# Shaping a nanobody against a DUF2470 protein

A histidine flanked in sequence by acidic residues marks a mostly helical site on the target, a DUF2470 domain-containing protein from Gammaproteobacteria.

Target sequence: MAISQEHLAGIISHMNDDHEDALVLYAHAFVDRKDVTSAKLVDLDRDTITLELADGERLIVPVTAPIETAGDAHKVLVAMVKQGREKLAS

Starting nanobody: EVQLVESGGGLVQAGESLRLSCAASGSIGVLDRVGWYRQPPGKQREGVAAIILGSIIKYAESVKGRFAISKANAKNTVYLQMNSLRPEDTAVYYCKVNLDLETYWGQGTQVTVSS

Predicted starting complex, target first:
Amino acid sequence: MAISQEHLAGIISHMNDDHEDALVLYAHAFVDRKDVTSAKLVDLDRDTITLELADGERLIVPVTAPIETAGDAHKVLVAMVKQGREKLAS
Amino acid sequence: EVQLVESGGGLVQAGESLRLSCAASGSIGVLDRVGWYRQPPGKQREGVAAIILGSIIKYAESVKGRFAISKANAKNTVYLQMNSLRPEDTAVYYCKVNLDLETYWGQGTQVTVSS
Repeated sequence: MAISQEHLAGIISHMNDDHEDALVLYAHAFVDRKDVTSAKLVDLDRDTITLELADGERLIVPVTAPIETAGDAHKVLVAMVKQGREKLAS
Repeated sequence: EVQLVESGGGLVQAGESLRLSCAASGSIGVLDRVGWYRQPPGKQREGVAAIILGSIIKYAESVKGRFAISKANAKNTVYLQMNSLRPEDTAVYYCKVNLDLETYWGQGTQVTVSS
């Protein structure tokens, strides 16, 4: 993975501090877990993100395009918000 | 583009109530998150209340039972009703909204609660 440990920690912190809404959306839209009301991002790699739910359950969510760099992570996560919103509206 | 303007802050005595308003420049019915944050003097900004995905409501533990967040989509406005105010609620209160991983903040409104 081309993402440094420092960049990865920054992405995780940013998503958890500011975008829990997106994490909940991903659980609803991409793994059909509409019971989820809280989630934290605990890891990501090229093909998946890993969420930790309030009860400690780990949820693996596939990304919709590969994440190779820190810039890719931002783009893919933004795209997944839009894709998830569309999926849940249909 | 979303622009936010807070109002309703002021100086009140402990035990009194205030209602904060946040006027948004766009429709708030499509927003992924609407929320209130506060920055007490000399401290970091902290979350107070949020509405996530239009229906999931969360509160900081310190304000549960005293504060209520709501929104009026037709008025493009988010509210924070603050009851039973305490001196430790003194802070600048900020409205924050999220859309597509973009974050928009208001300018803040001062709330001061005297003992």

All structures and binding outcomes here are computed predictions, judged by a model's score for the interface, and none is measured. Each round mutates the reference, meaning the best design so far. Numbering runs sequentially along each chain and follows no antibody scheme.

## The CDR3 loop

What does N to D at position 98 do? The starting nanobody has no reliable placement on the target, so its N98 has no contacts to read. The variant is inferior by the score. It too lacks a dependable pose, leaving the cost of the added negative charge unexplained.

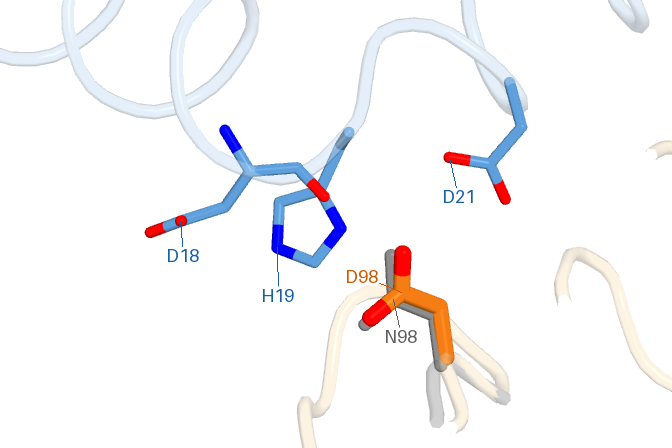
N to D at position 98, with the old side chain gray, the new one orange, and target D18, H19 and D21 blue. In every panel, a dashed line is a polar contact in that particular model; a bond that most other predictions lack is treated as absent in the text.

How does L to Y at position 101 fare? The leucine's partners are likewise unknown. By the score, tyrosine is inferior. The binder remains unplaced, so the effects of ring size and hydroxyl cannot be told apart.

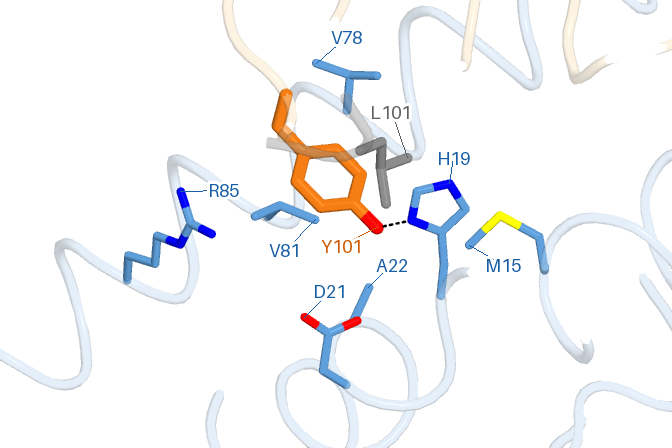
L to Y at position 101, near target M15, H19, V78 and V81.

What about N to E at position 98, again with no contacts to go on? This is also inferior, and no trustworthy pose emerges. Both acids lose to the neutral amide, which suggests that negative charge is unwelcome here.

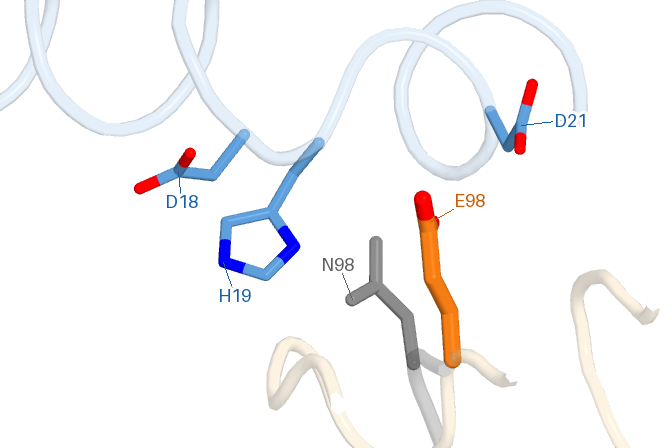
N to E at position 98, near target D18, H19 and D21.

Does D to V at position 100 help, trading an acid with unknown partners for a hydrophobic branch? The score rates it inferior. With the placement still uncertain, no contact accounts for the drop.

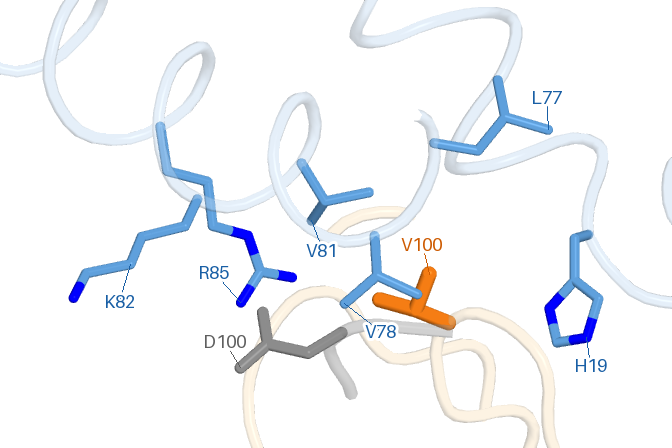
D to V at position 100, near target V78, K82 and R85.

Does L to I at position 99 matter, when it only moves a branch point in the unplaced loop? Isoleucine proves inferior, again without an interpretable pose. The starting design remains the reference.

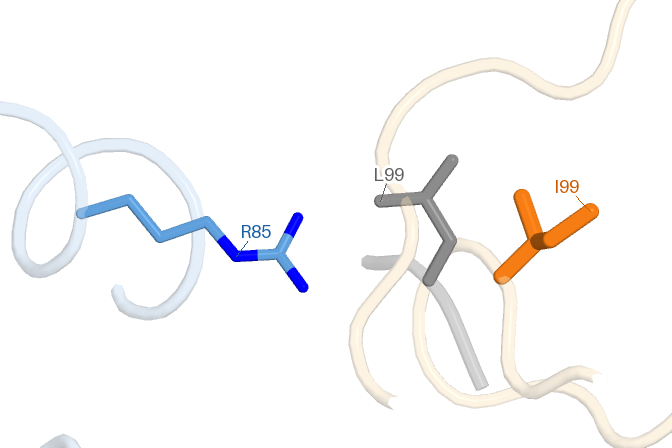
L to I at position 99, near target R85.

## CDR1 and the hydrophobic patch

What follows from R to S at position 33, where the CDR1 arginine has no assignable contacts? Serine is superior by the score and enters the reference. The nanobody now takes a definite pose, with S33 against target D21. Arginine might seem the natural partner for an aspartate, but a small polar side chain probably fits the space better.

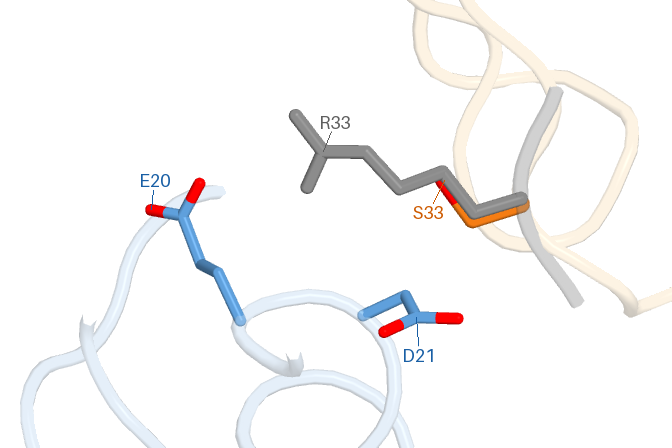
R to S at position 33, near target E20 and D21.

How do G to S at position 29 and L to F at position 101 work together? Binder G29 has no lasting contact, while L101 lies against target M15, H19, L77, V78 and V81, its backbone hydrogen-bonded to H19. The pair is superior and is carried forward.

S29 makes no lasting contact either. F101 covers the same patch and reaches target A22, although the backbone bond disappears and binder L31 leaves target R85. Fuller hydrophobic packing may help, but neither mutation is tested alone.

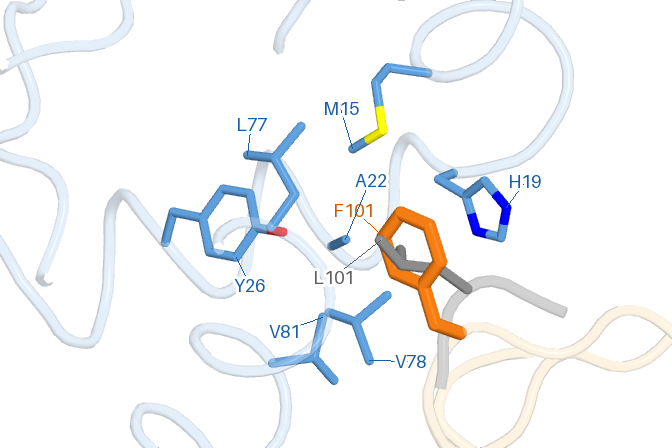
L to F at position 101, among target M15, H19, A22, L77, V78 and V81.

What comes of D to E at position 32? Binder D32 forms a salt bridge with target R85 while sitting near the like charge of target D21. The longer acid is inferior by the score. It keeps the bridge and leans on target V81 and R85, but binder F101 loses target A22. The extra length may disturb neighboring packing.

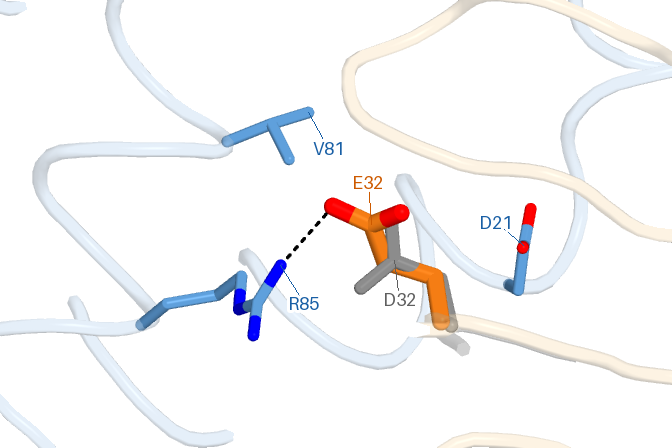
D to E at position 32, near target D21, V81 and R85.

And F to H at position 101, exchanging the ring that rests on the patch around target M15 and V78? Histidine is far inferior. The model can no longer place the binder reliably, plausibly because a polar ring suits this largely nonpolar surface poorly.

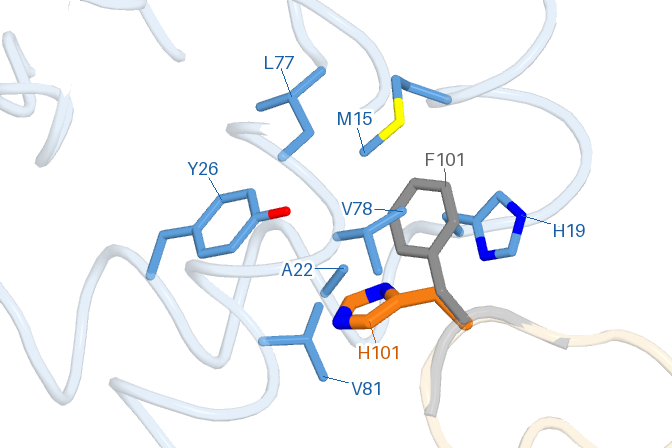
F to H at position 101, overlaid on the earlier pose with target M15, H19, L77 and V81.

## The CDR2 edge

Is I to L at position 56 tolerated? Binder I56 rests on T37 in a target loop. The variant is inferior by a wide margin. Leucine still touches T37, so the contacts do not explain the loss.

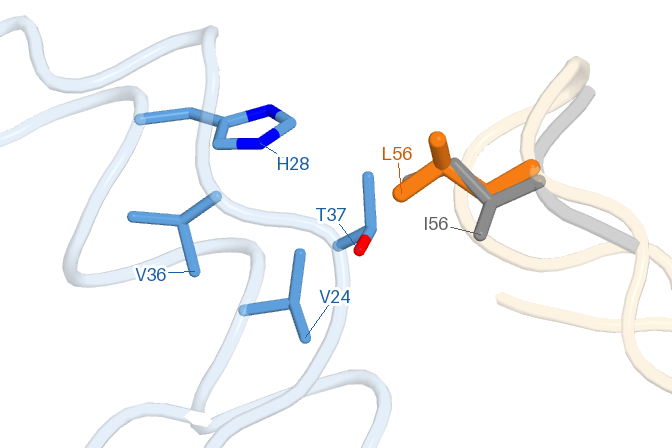
I to L at position 56, near target V24, H28, V36 and T37.

## Around target D21 and R85

What happens with D to H at position 32, removing the acid that lies near target D21 and pairs with R85? By the score, it is inferior. H32 finds no steady partner, though binder I52 gains target V24. Losing the salt bridge may outweigh any relief from repulsion.

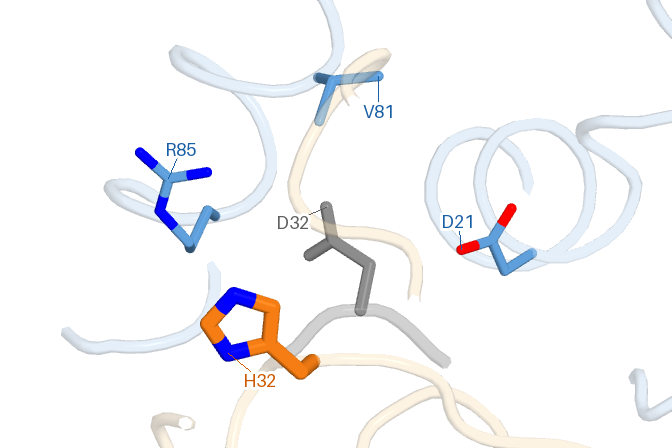
D to H at position 32, near target D21, V81 and R85.

How about D to M at position 32 with D to N at position 100? Both binder aspartates pair with target R85, and D100 also touches target K82. This combination is far inferior and has no reliable pose. Removing both acids beside a basic surface is a likely cause, though their shares cannot be separated.

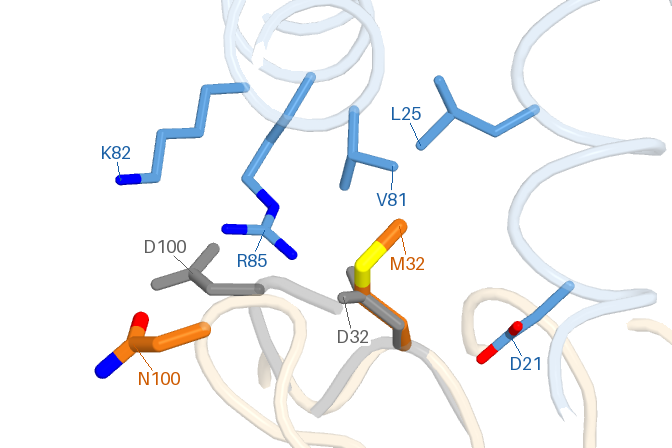
D to M at position 32 and D to N at position 100, overlaid on the earlier pose with target D21, K82 and R85.

What results from D to G at position 32, S to G at position 33 and L to F at position 99? In the reference, D32 pairs with target R85, S33 hydrogen-bonds to target D21, and L99 grazes R85. The trio is markedly inferior.

G32 holds no contact, G33 only brushes D21, and F99 still just grazes R85. Binder I52 gains target V24, while F101 loses target A22. The missing polar bonds and a floppier loop could both contribute, but no single mutation can be blamed.

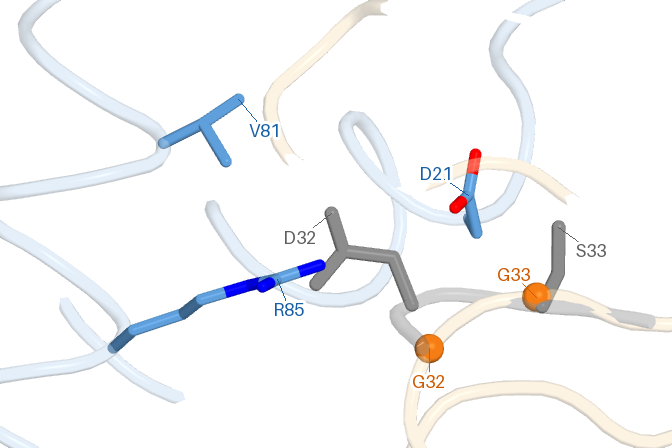
D to G at position 32 and S to G at position 33, near target D21, V81 and R85.

Does V to W at position 30 change much, given that the valine only skims target R85? Tryptophan is far inferior by the score. It makes no sustained target contact, so the interface offers little explanation, though its bulk might distort CDR1.

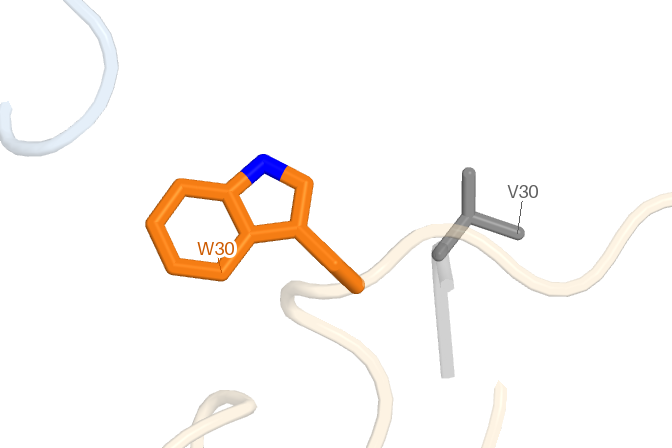
V to W at position 30, with no target residue close enough to draw.

What of V to T at position 30, L to A at position 31 and F to L at position 101? Binder V30 skims target R85, L31 has no steady partner, and F101 occupies the hydrophobic patch. The result is far superior, and all three mutations join the reference.

T30 and A31 remain as peripheral as their predecessors. L101 gives up target A22 but recovers its backbone bond to H19. Binder S33 adds a backbone hydrogen bond to target D21, while binder K58 loses its bond to target S38. A less hydrophobic CDR1 may settle better alongside the restored leucine, but the credit belongs to the set.

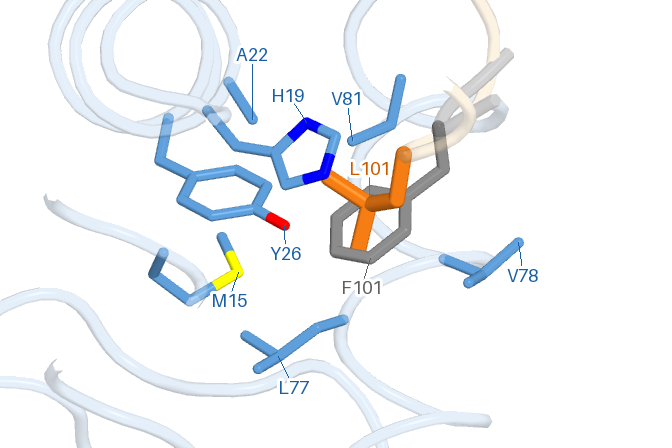
F to L at position 101, among target M15, H19, A22, L77, V78 and V81.

## Across the helical face

Where does L to G at position 53 lead? This CDR2 leucine lies against target V24, L25 and H28. Glycine is superior by the score and is kept.

G53 only brushes target L25 and R85, but other contacts shift. Binder I52 gains target V24, I56 moves from target T37 to L25, and D32 exchanges its R85 salt bridge for packing against target V81. Binder S33 loses its backbone bond to target D21. Removing the side chain seems to let the nanobody reseat, with its isoleucines taking over the hydrophobic surface.

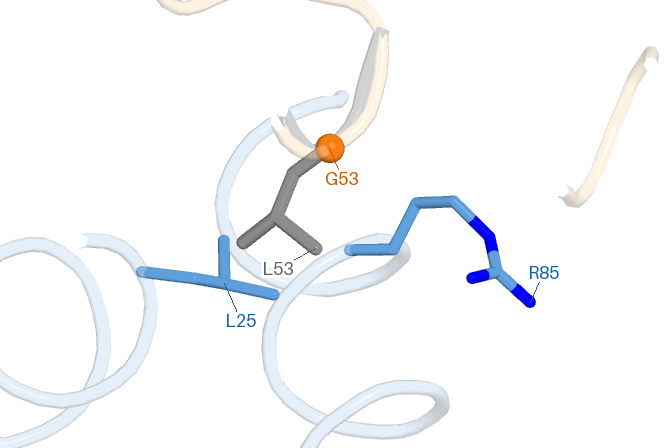
L to G at position 53, with the old binder overlaid on the new pose near target L25 and R85.

What is the effect of S to N at position 33, where serine nestles against target D21 and hydrogen-bonds to it? Asparagine is far inferior, and the pose becomes uncertain. Together with the arginine result, this suggests there is little room for anything larger than serine.

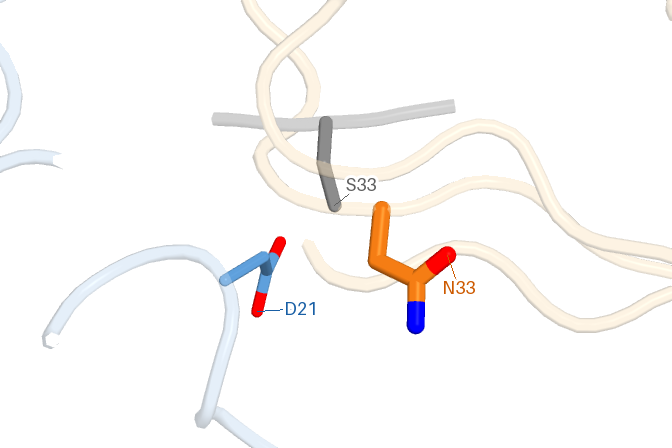
S to N at position 33, beside target D21.

How does D to E at position 100 compare? Binder D100 now touches target V78 and forms a salt bridge with K82. The two designs are about level by the score, so the reference keeps aspartate. E100 retains V78 without the bridge, suggesting that this particular ion pair is not decisive.

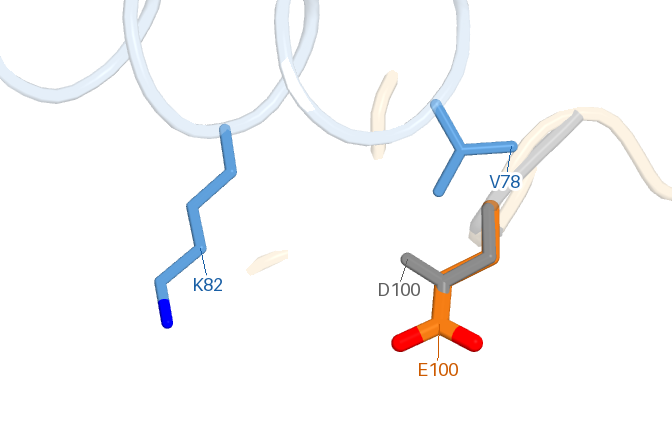
D to E at position 100, near target V78 and K82.

## What the target wants

The best design is far superior to the start in predicted binding and has a confidently modelled interface. It carries S29, T30, A31, S33 and G53, with position 101 back at leucine.

Final nanobody: EVQLVESGGGLVQAGESLRLSCAASGSISTADSVGWYRQPPGKQREGVAAIIGGSIIKYAESVKGRFAISKANAKNTVYLQMNSLRPEDTAVYYCKVNLDLETYWGQGTQVTVSS

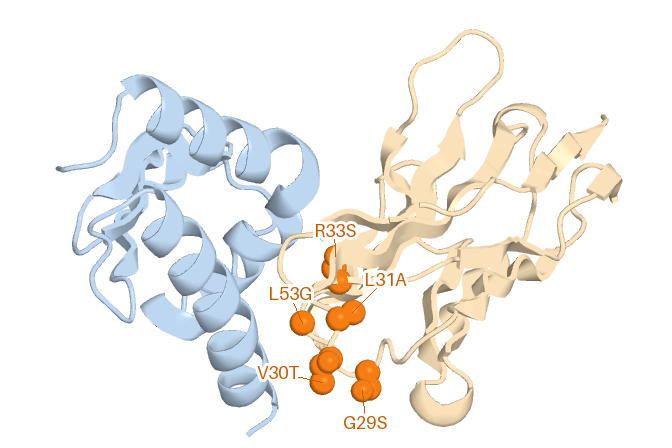
The final complex, with the target pale blue, the binder pale orange, and side chains that differ from the start as orange spheres.

The predictions favor a nonpolar side chain at binder position 101, lying against target M15, H19, L77, V78 and V81. In the final design, the L101 backbone also bonds to target H14 and H19. Binder N98 and T103 hydrogen-bond to H19 too, while K96 and N98 hold the backbone of target D18.

In CDR1, they favor a small hydrogen-bonding serine at position 33, facing target D21. In CDR2, I52 and I56 between them cover target V24, L25 and H28, with glycine at position 53 apparently making room and K58 bonding to the backbone of target T37. Aspartate is preferred at binder position 32, and either acid serves at 100.

The same predictions argue against acids at binder position 98, polar rings at 101, larger residues at 33, tryptophan at 30 and even the seemingly mild change to leucine at 56.